The site on this general stress protein from Bacteroidota poses a problem of mixed chemistry. Nonpolar side chains on a helix lie among loops rich in serine, histidine and exposed backbone, with arginines close by. A binder must cover the greasy surface without leaving polar groups buried and unpaired.

Target sequence: MNWKSLDNSNILEEVSNLSFEHPVVIFKHSTRCPISHMALSWFERSWSQEEMGVVEPYYLDLIQYRPVSNRVAEVFGVHHESPQLLLIDKGECTYHSSHSNISYKELKKQLGME

The starting design is a 64-residue minibinder with three helices: SEEEAIEILKKEFRKYYREFAKNQGLPEDEEEFEKHFKFVVKRAKLDGVEATDEAYDKWFKSFQ

A model of the two together, with the target as the first chain:
């Protein structure tokens, strides 16, 4: 799986603009949270590049880049959770899930991939 | 004892692992669970959590 790093606020504008071309996924990960580690592990193992195609996955270390994490919540109007998955389409968060609800299978449903 | 506290923490983490596996639609795997639980214990030690039932419970619930 080829993560792009969401490590500054300028990239967040890039993510929003890119989402008009194809869906963008943001994974907010806490390096100090065992639940977040488990969620990330399952999500990475489930990810199929063939299925996702042009969908761009962004990794946000919410411990190291707290200001960027706060901007994500502000820009997309989604209450911060840890871990948290956000689906960005046409500049809006159209789907989000947190904790044990983070699921690659569910993300596929939201993308209409079944 | 520390051993008892760890076992209680393991029971709490297993509830979460089980819920996660259910939400993924995937079977549980004990070897995978044990790998994740090793990280739980390692993280607790790095965070300086006292090895007691109360301390572990309070610490683990802080992530929920």
């Amino acid at each position: 799986m080829n993560w792009k790093s969401l490590d500054n606020s300028n990239i967040l504008e890039e993510v929003s603009n890119l989402s008009f071309e194809h869906p963008v996924v943001i994974f907010k990960h806490s390096t100090r949270c065992p639940i977040s580690h488990m969620a990330l592990s399952w999500f990475e193992r489930s990810w199929s590049q063939e299925e996702m195609g042009v969908v761009e996955p962004y990794y946000l270390d919410l411990i190291q880049y707290r200001p960027v994490s706060n901007r994500v919540a502000e820009v997309f109007g989604v209450h911060h959770e840890s871990p948290q998955l956000l689906l960005i389409d046409k500049g809006e968060c159209t789907y989000h899930s947190s904790h044990s609800n983070i699921s690659y299978k569910e993300l596929k449903k939201q993308l209409g991939m079944e | 004892s520390e051993e008892e506290a760890i076992e209680i923490l393991k029971k709490e983490f297993r509830k979460y692992y089980r819920e996660f596996a259910k939400n993924q639609g995937l079977p549980e795997d004990e070897e995978e669970f044990e790998k994740h639980f090793k990280f739980v214990v390692k993280r607790a030690k790095l965070d300086g959590v006292e090895a007691t039932d109360e301390a572990y419970d309070k610490w683990f619930k802080s992530f929920q």

Structures and outcomes here come from computation, not from an assay. Each round alters the running best, initially the starting design.

## Round 1

Next to the starting design, the Glu7Lys + Phe20Leu + Gln24Asn + Val40Ala variant is predicted to bind better, and becomes the running best. In the binder's first helix, Leu20 keeps the target's Met38, Ala39, Trp42 and Ser100 but loses His99. The shorter Asn24 adds a hydrogen bond to the target's Tyr104 backbone. Ala40, in the second helix, still meets the target's Pro34, while position 7 remains outside the interface. No one substitution can be credited.

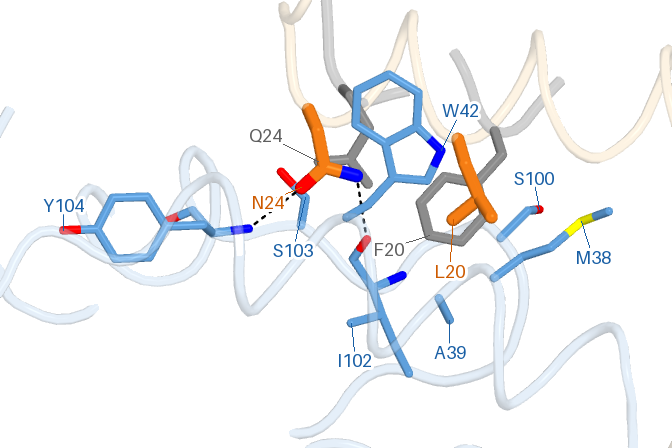
Phe20Leu and Gln24Asn near the target's Met38, Trp42 and Tyr104, with old side chains gray, new ones orange and target residues blue. In every panel, a dashed line is a polar contact in that particular model; the text follows the consensus of the predictions, so the two can differ.

## Round 2

Introduced into the running best, Ile8Leu + Glu12Gln produces essentially no change in predicted binding. Neither first-helix position makes a lasting contact with the target before or after, which probably explains the tolerance. The pair is not kept.

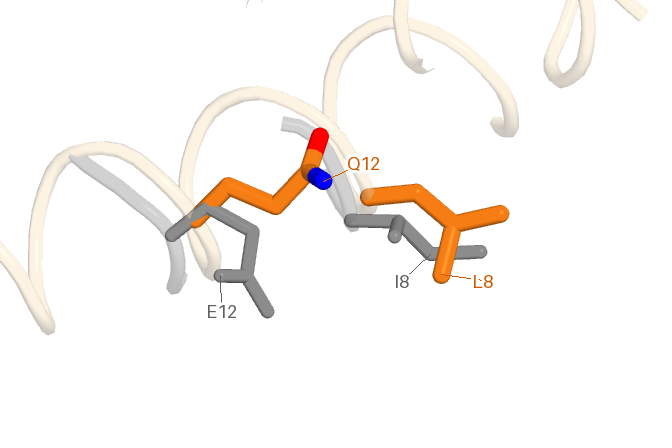
Ile8Leu and Glu12Gln, with no target residue close enough to be drawn.

## Round 3

The computed consequence of Tyr16Arg + Phe60Leu is strengthened binding, and both are carried forward. Tyr16 lies against the target's Ile35, Met38, His99 and Ser100, whereas Arg16 retains only Ile35. In the third helix, position 60 loses its contact with the target's Ile35. These losses do not explain a gain, but the binder's tail may: Phe63 now reaches the target's Arg32, and the Gln64 backbone hydrogen-bonds to the target's Arg66.

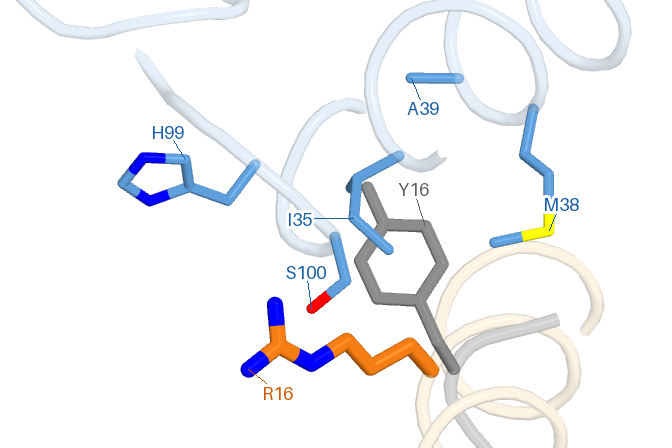
Tyr16Arg beside the target's Ile35, Met38, His99 and Ser100.

## Round 4

The Leu20Phe variant is predicted to bind better than the running best and replaces it. The restored ring keeps leucine's contacts and adds the target's Ile35 and His99, suggesting that it fills this largely nonpolar hollow more completely. That apparently outweighs a lost hydrogen bond from the binder's Asn24 to the target's Ile102 backbone. Round 1 may therefore have gained despite its leucine.

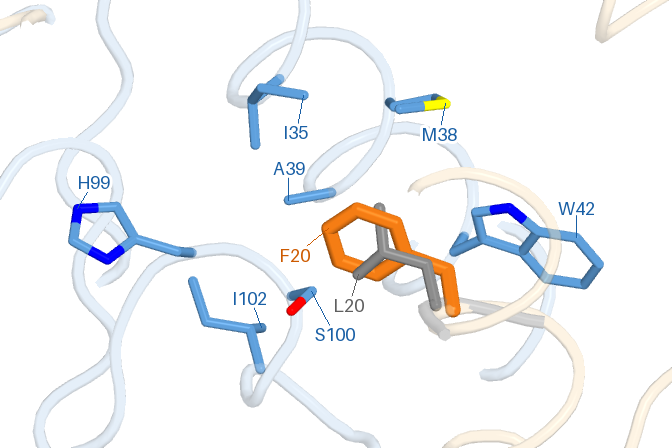
Leu20Phe among the target's Ile35, Met38, Trp42 and His99.

## Round 5

Ala40Tyr + Phe63Met produces a large loss in predicted binding and is discarded. Tyr40 touches the target's Pro34 as alanine does, so its bulk buys no new partner. In the tail, Met63 keeps the target's Cys33 and Pro34 but gives up Arg32. Either crowding at position 40 or removal of the flat ring at 63 could be responsible.

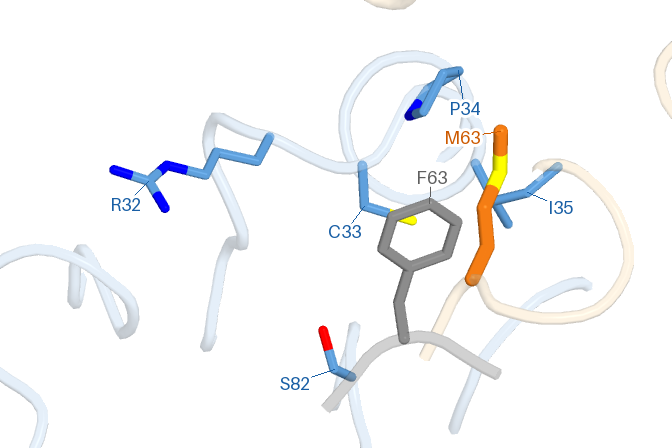
Phe63Met beside the target's Arg32, Cys33 and Pro34.

## Round 6

The modelled consequence of Phe20Ile + Pro27Trp is roughly preserved binding, so the running best stands. Ile20 retains the target's Met38, Trp42 and Ser100 but loses Ile35, Ala39 and His99. Loop residue Trp27, like the proline, only grazes the target's Trp42. The binder's Asn24 regains its bond to the target's Ile102 backbone, perhaps in compensation. In this combination, at least, position 20 can do without a ring.

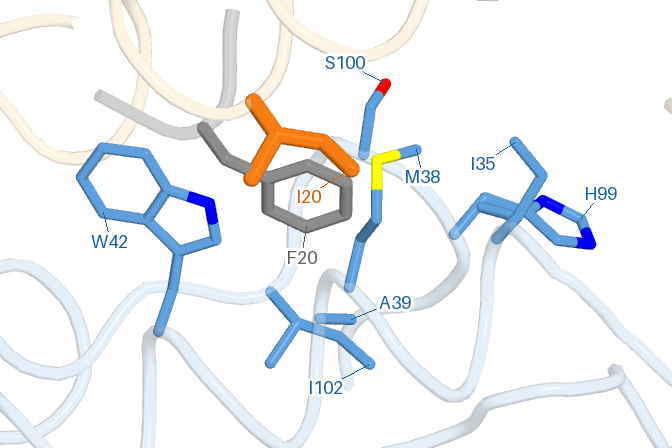
Phe20Ile among the target's Met38, Trp42 and Ser100.

## Round 7

Next to the running best, the Asn24Gln + Leu26Ile variant is predicted to bind worse, and is set aside. The longer amide at position 24 bonds to the target's backbone at Ile102 instead of Tyr104. Loop residue Ile26 keeps the target's Trp42 but loses Ser46. The binder's Ala21 also leaves Trp42, and its Asn23 loses a backbone bond to the target's Ser103, hinting that the end of the first helix sits less snugly.

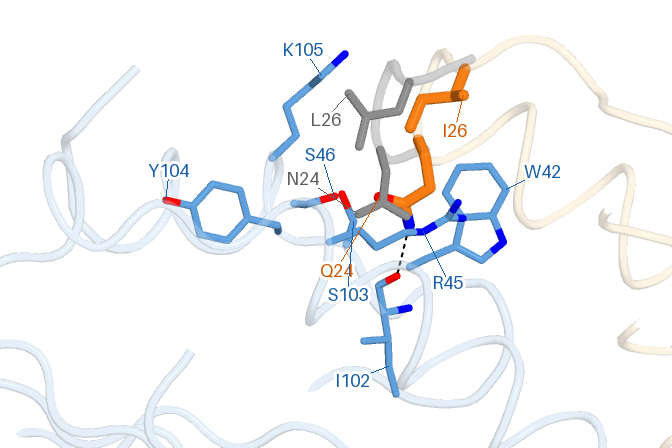
Asn24Gln and Leu26Ile near the target's Trp42, Ser46, Ile102 and Tyr104.

## Round 8

Ala21Val + Asn24Gln + Glu32Met + Phe63Trp produces a steep loss in computed binding and is not adopted. Val21 hardly reaches the target's Trp42, which alanine contacts, and Gln24 trades the target's Tyr104 for bonds to Ser100, Ile102 and Ser103. The binder's Met32 lies against the target's Ser41 and Trp42, but cannot reproduce glutamate's hydrogen bond to Ser41 or salt bridge to Arg45. Trp63 abandons the target's Arg32, Cys33 and Pro34, merely brushing Ser82. The cost cannot be apportioned.

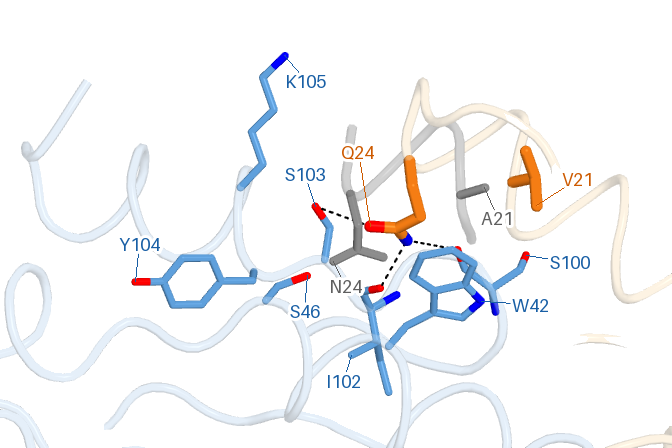
Asn24Gln and Ala21Val near the target's Trp42, Ser100, Ile102 and Ser103.

## Round 9

The predicted consequence of Arg16Tyr + His36Gln is strengthened binding, and this variant becomes the running best. Tyr16 adds the target's Met38 to Ile35, a nonpolar pairing that plausibly suits a ring better than a charged group. In the second helix, Gln36 keeps the target's His37 but loses Met38 and a hydrogen bond to Ser41. Elsewhere, the binder's Arg43 bonds to the target's Arg32 backbone and its Leu60 meets the target's Pro34. Either substitution may drive the gain.

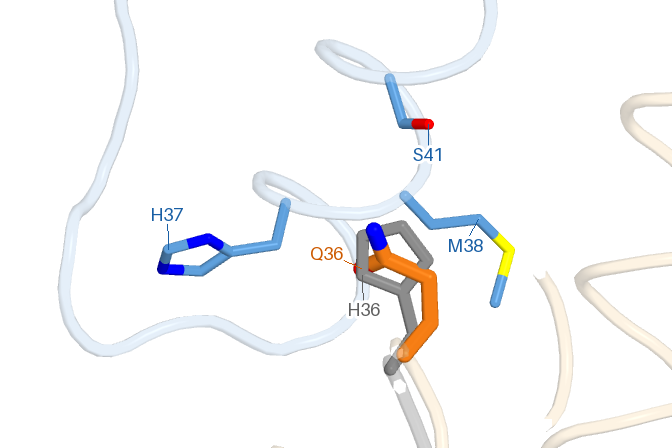
His36Gln beside the target's His37, Met38 and Ser41.

## Round 10

The Phe13Val + Trp59Ser variant is predicted to bind far worse than the running best and is dropped. Val13, in the first helix, keeps the target's Pro34 but loses Met38. Ser59, in the third, only skims the Pro34 that tryptophan covers. The binder shifts, and its Phe20 loses the target's Ile35, Met38 and His99. New hydrogen bonds from binder positions 23 and 24 apparently cannot replace the missing nonpolar bulk.

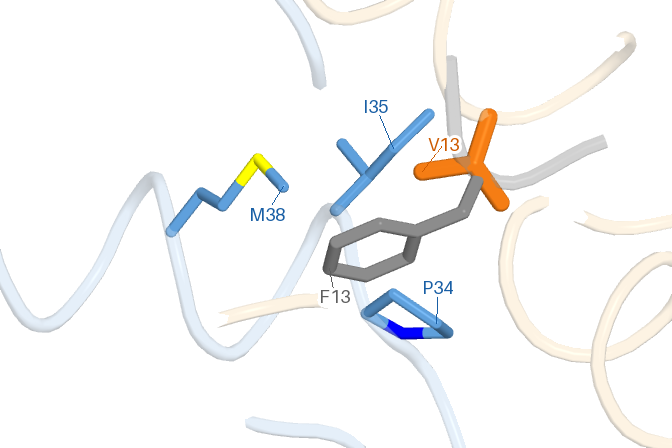
Phe13Val near the target's Pro34, Ile35 and Met38, with the old binder laid onto the new pose.

## Round 11

Introduced into the running best, Glu19Arg + Phe20Leu + Ala21Lys + Phe63Leu produces a large predicted loss in binding and is rejected. The binder can no longer be placed reliably, so its new contacts are unknown. The substitutions remove two interface rings, replace a glutamate that hydrogen-bonds to the target's Ser100, and put a long cation where alanine meets the target's Trp42. Any of these could contribute.

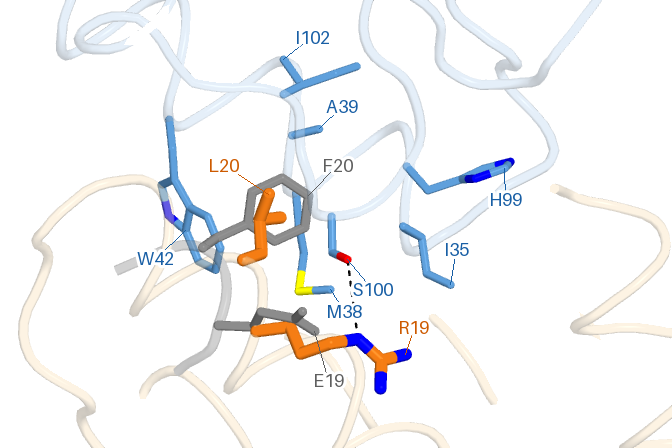
Phe20Leu and Glu19Arg, with the target's Met38, Trp42, His99 and Ser100.

## Round 12

The computed consequence of Phe63Leu alone is greatly weakened binding, so phenylalanine stays. Leu63 keeps the target's Cys33 and gains Ile35 and a backbone bond to His99, but loses Arg32 and Pro34. The binder's Arg43 and Leu60 also lose their holds on those two residues. Methionine, tryptophan and leucine at position 63 all forfeit the target's Arg32, suggesting that the shape of the phenyl ring matters beyond its hydrophobicity.

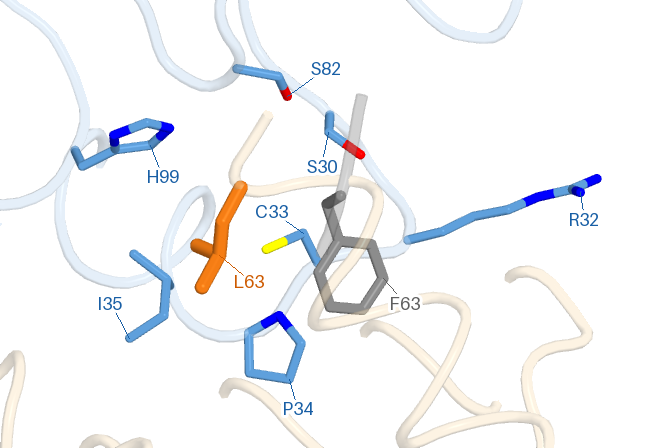
Phe63Leu among the target's Arg32, Cys33, Pro34 and Ile35.

## Round 13

Next to the running best, the Phe20Tyr + Phe39Leu variant is predicted to bind far worse, and is not retained. No dependable arrangement of the complex emerges. Tyr20 could force a hydroxyl into mostly nonpolar surroundings, while Leu39 removes the second-helix ring that rests against the target's Pro34 and His37. This round cannot separate the two.

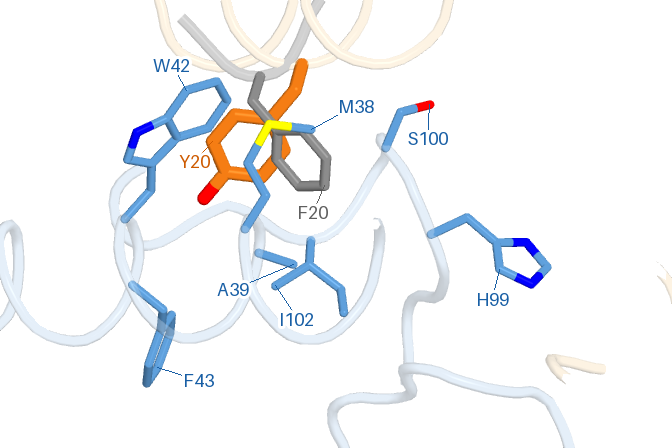
Phe20Tyr, with the target's Met38, Ala39, Trp42 and His99.

## Round 14

Asn24Gln + Phe39Leu produces a large loss in modelled binding and is discarded. The binder's placement is again uncertain. Gln24 alters the amide that bonds to the target's Tyr104 backbone, but earlier designs carrying it still dock. Suspicion therefore falls on Leu39, shared with round 13, although it is never tested alone.

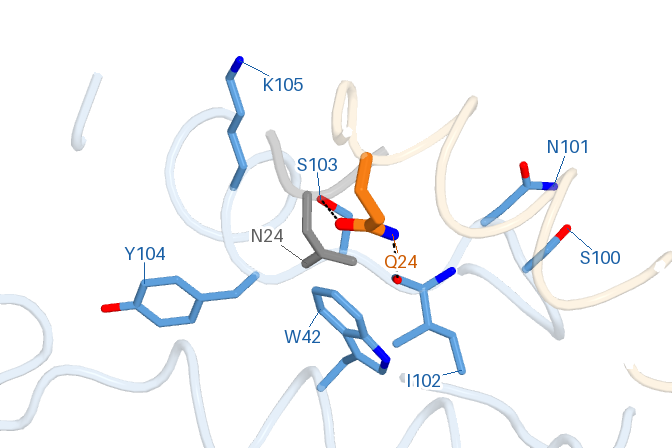
Asn24Gln, with the target's Ile102, Ser103 and Tyr104.

## Round 15

The predicted consequence of Phe13Leu + Leu60Val is much weaker binding, and the running best stands. Leu13 keeps the target's Met38 but loses Pro34, while Val60 loses both Pro34 and Ile35. The binder's Arg43 also releases the target's Arg32 backbone. The smaller side chains probably leave this nonpolar patch poorly covered.

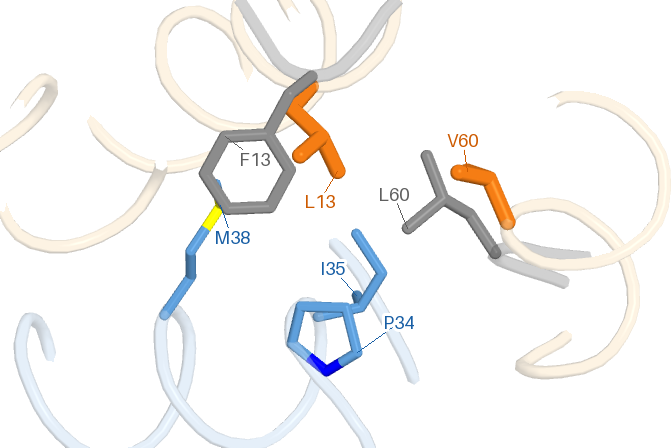
Phe13Leu and Leu60Val around the target's Pro34, Ile35 and Met38.

## Round 16

The Asn24Gln + Leu60Phe variant is predicted to bind far worse than the running best and is not kept. Gln24 preserves the bond to the target's Tyr104 and adds Trp42 and Ile102, so its contacts do not explain the loss. Phe60 retains the target's Ile35 but loses Pro34, as does the binder's Phe13. Bonds from the binder's Arg43 and Gln64 to the target's Arg32 and Arg66 also vanish, suggesting that the larger ring may unsettle its neighbours.

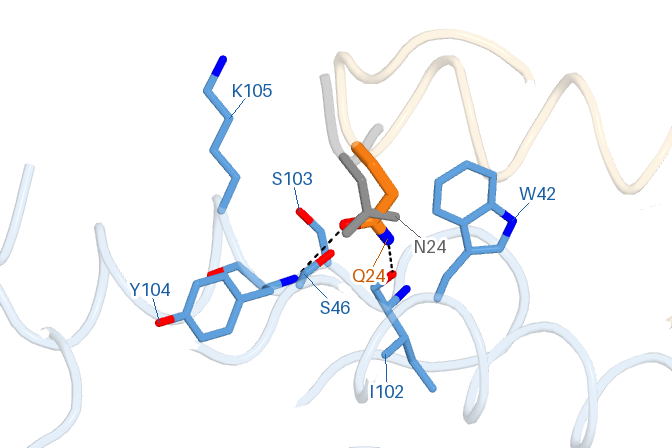
Asn24Gln near the target's Trp42, Ile102, Ser103 and Tyr104.

## The design and its site

The overall best is the round 9 design, predicted to bind far better than the start, with a confidently modelled interface. Its net substitutions are Glu7Lys + Gln24Asn + His36Gln + Val40Ala + Phe60Leu.

Final sequence: SEEEAIKILKKEFRKYYREFAKNNGLPEDEEEFEKQFKFAVKRAKLDGVEATDEAYDKWLKSFQ

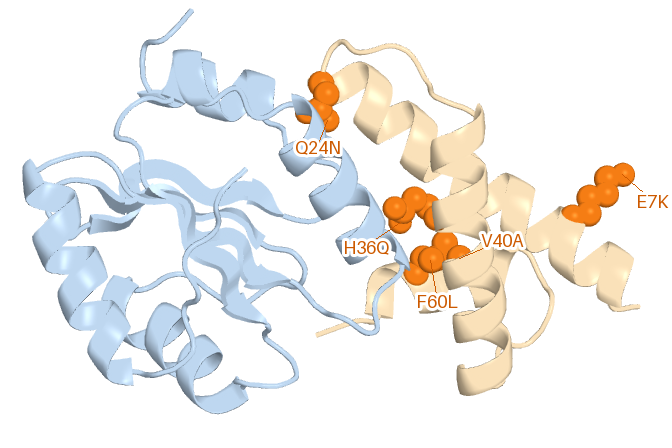
The final complex, with the target pale blue, the binder pale orange and side chains that differ from the start as orange spheres.

The predictions favor a fitted nonpolar enclosure around the target's Pro34, formed by the binder's Phe13, Phe39, Trp59 and Phe63, with a small Ala40 and a medium-sized Leu60. A second group, the binder's Tyr16, Tyr17 and Phe20, covers the target's Ile35, Met38 and Trp42. Only two preferences rest on single substitutions: phenylalanine over leucine at binder position 20 and, strongly, at 63.

At the rim, the favored design offers polar partners: Glu19, Asn23 and the short amide of Asn24 for the target's Ser100 to Tyr104 stretch, and Asp29 and Glu32 near its Ser41 and Arg45. The predictions argue against shrinking the rings around the target's Pro34, and against enlarging binder positions 40, 60 or 63, although most of that evidence comes from combined substitutions. Added hydrogen bonds do not rescue the variants that uncover this proline.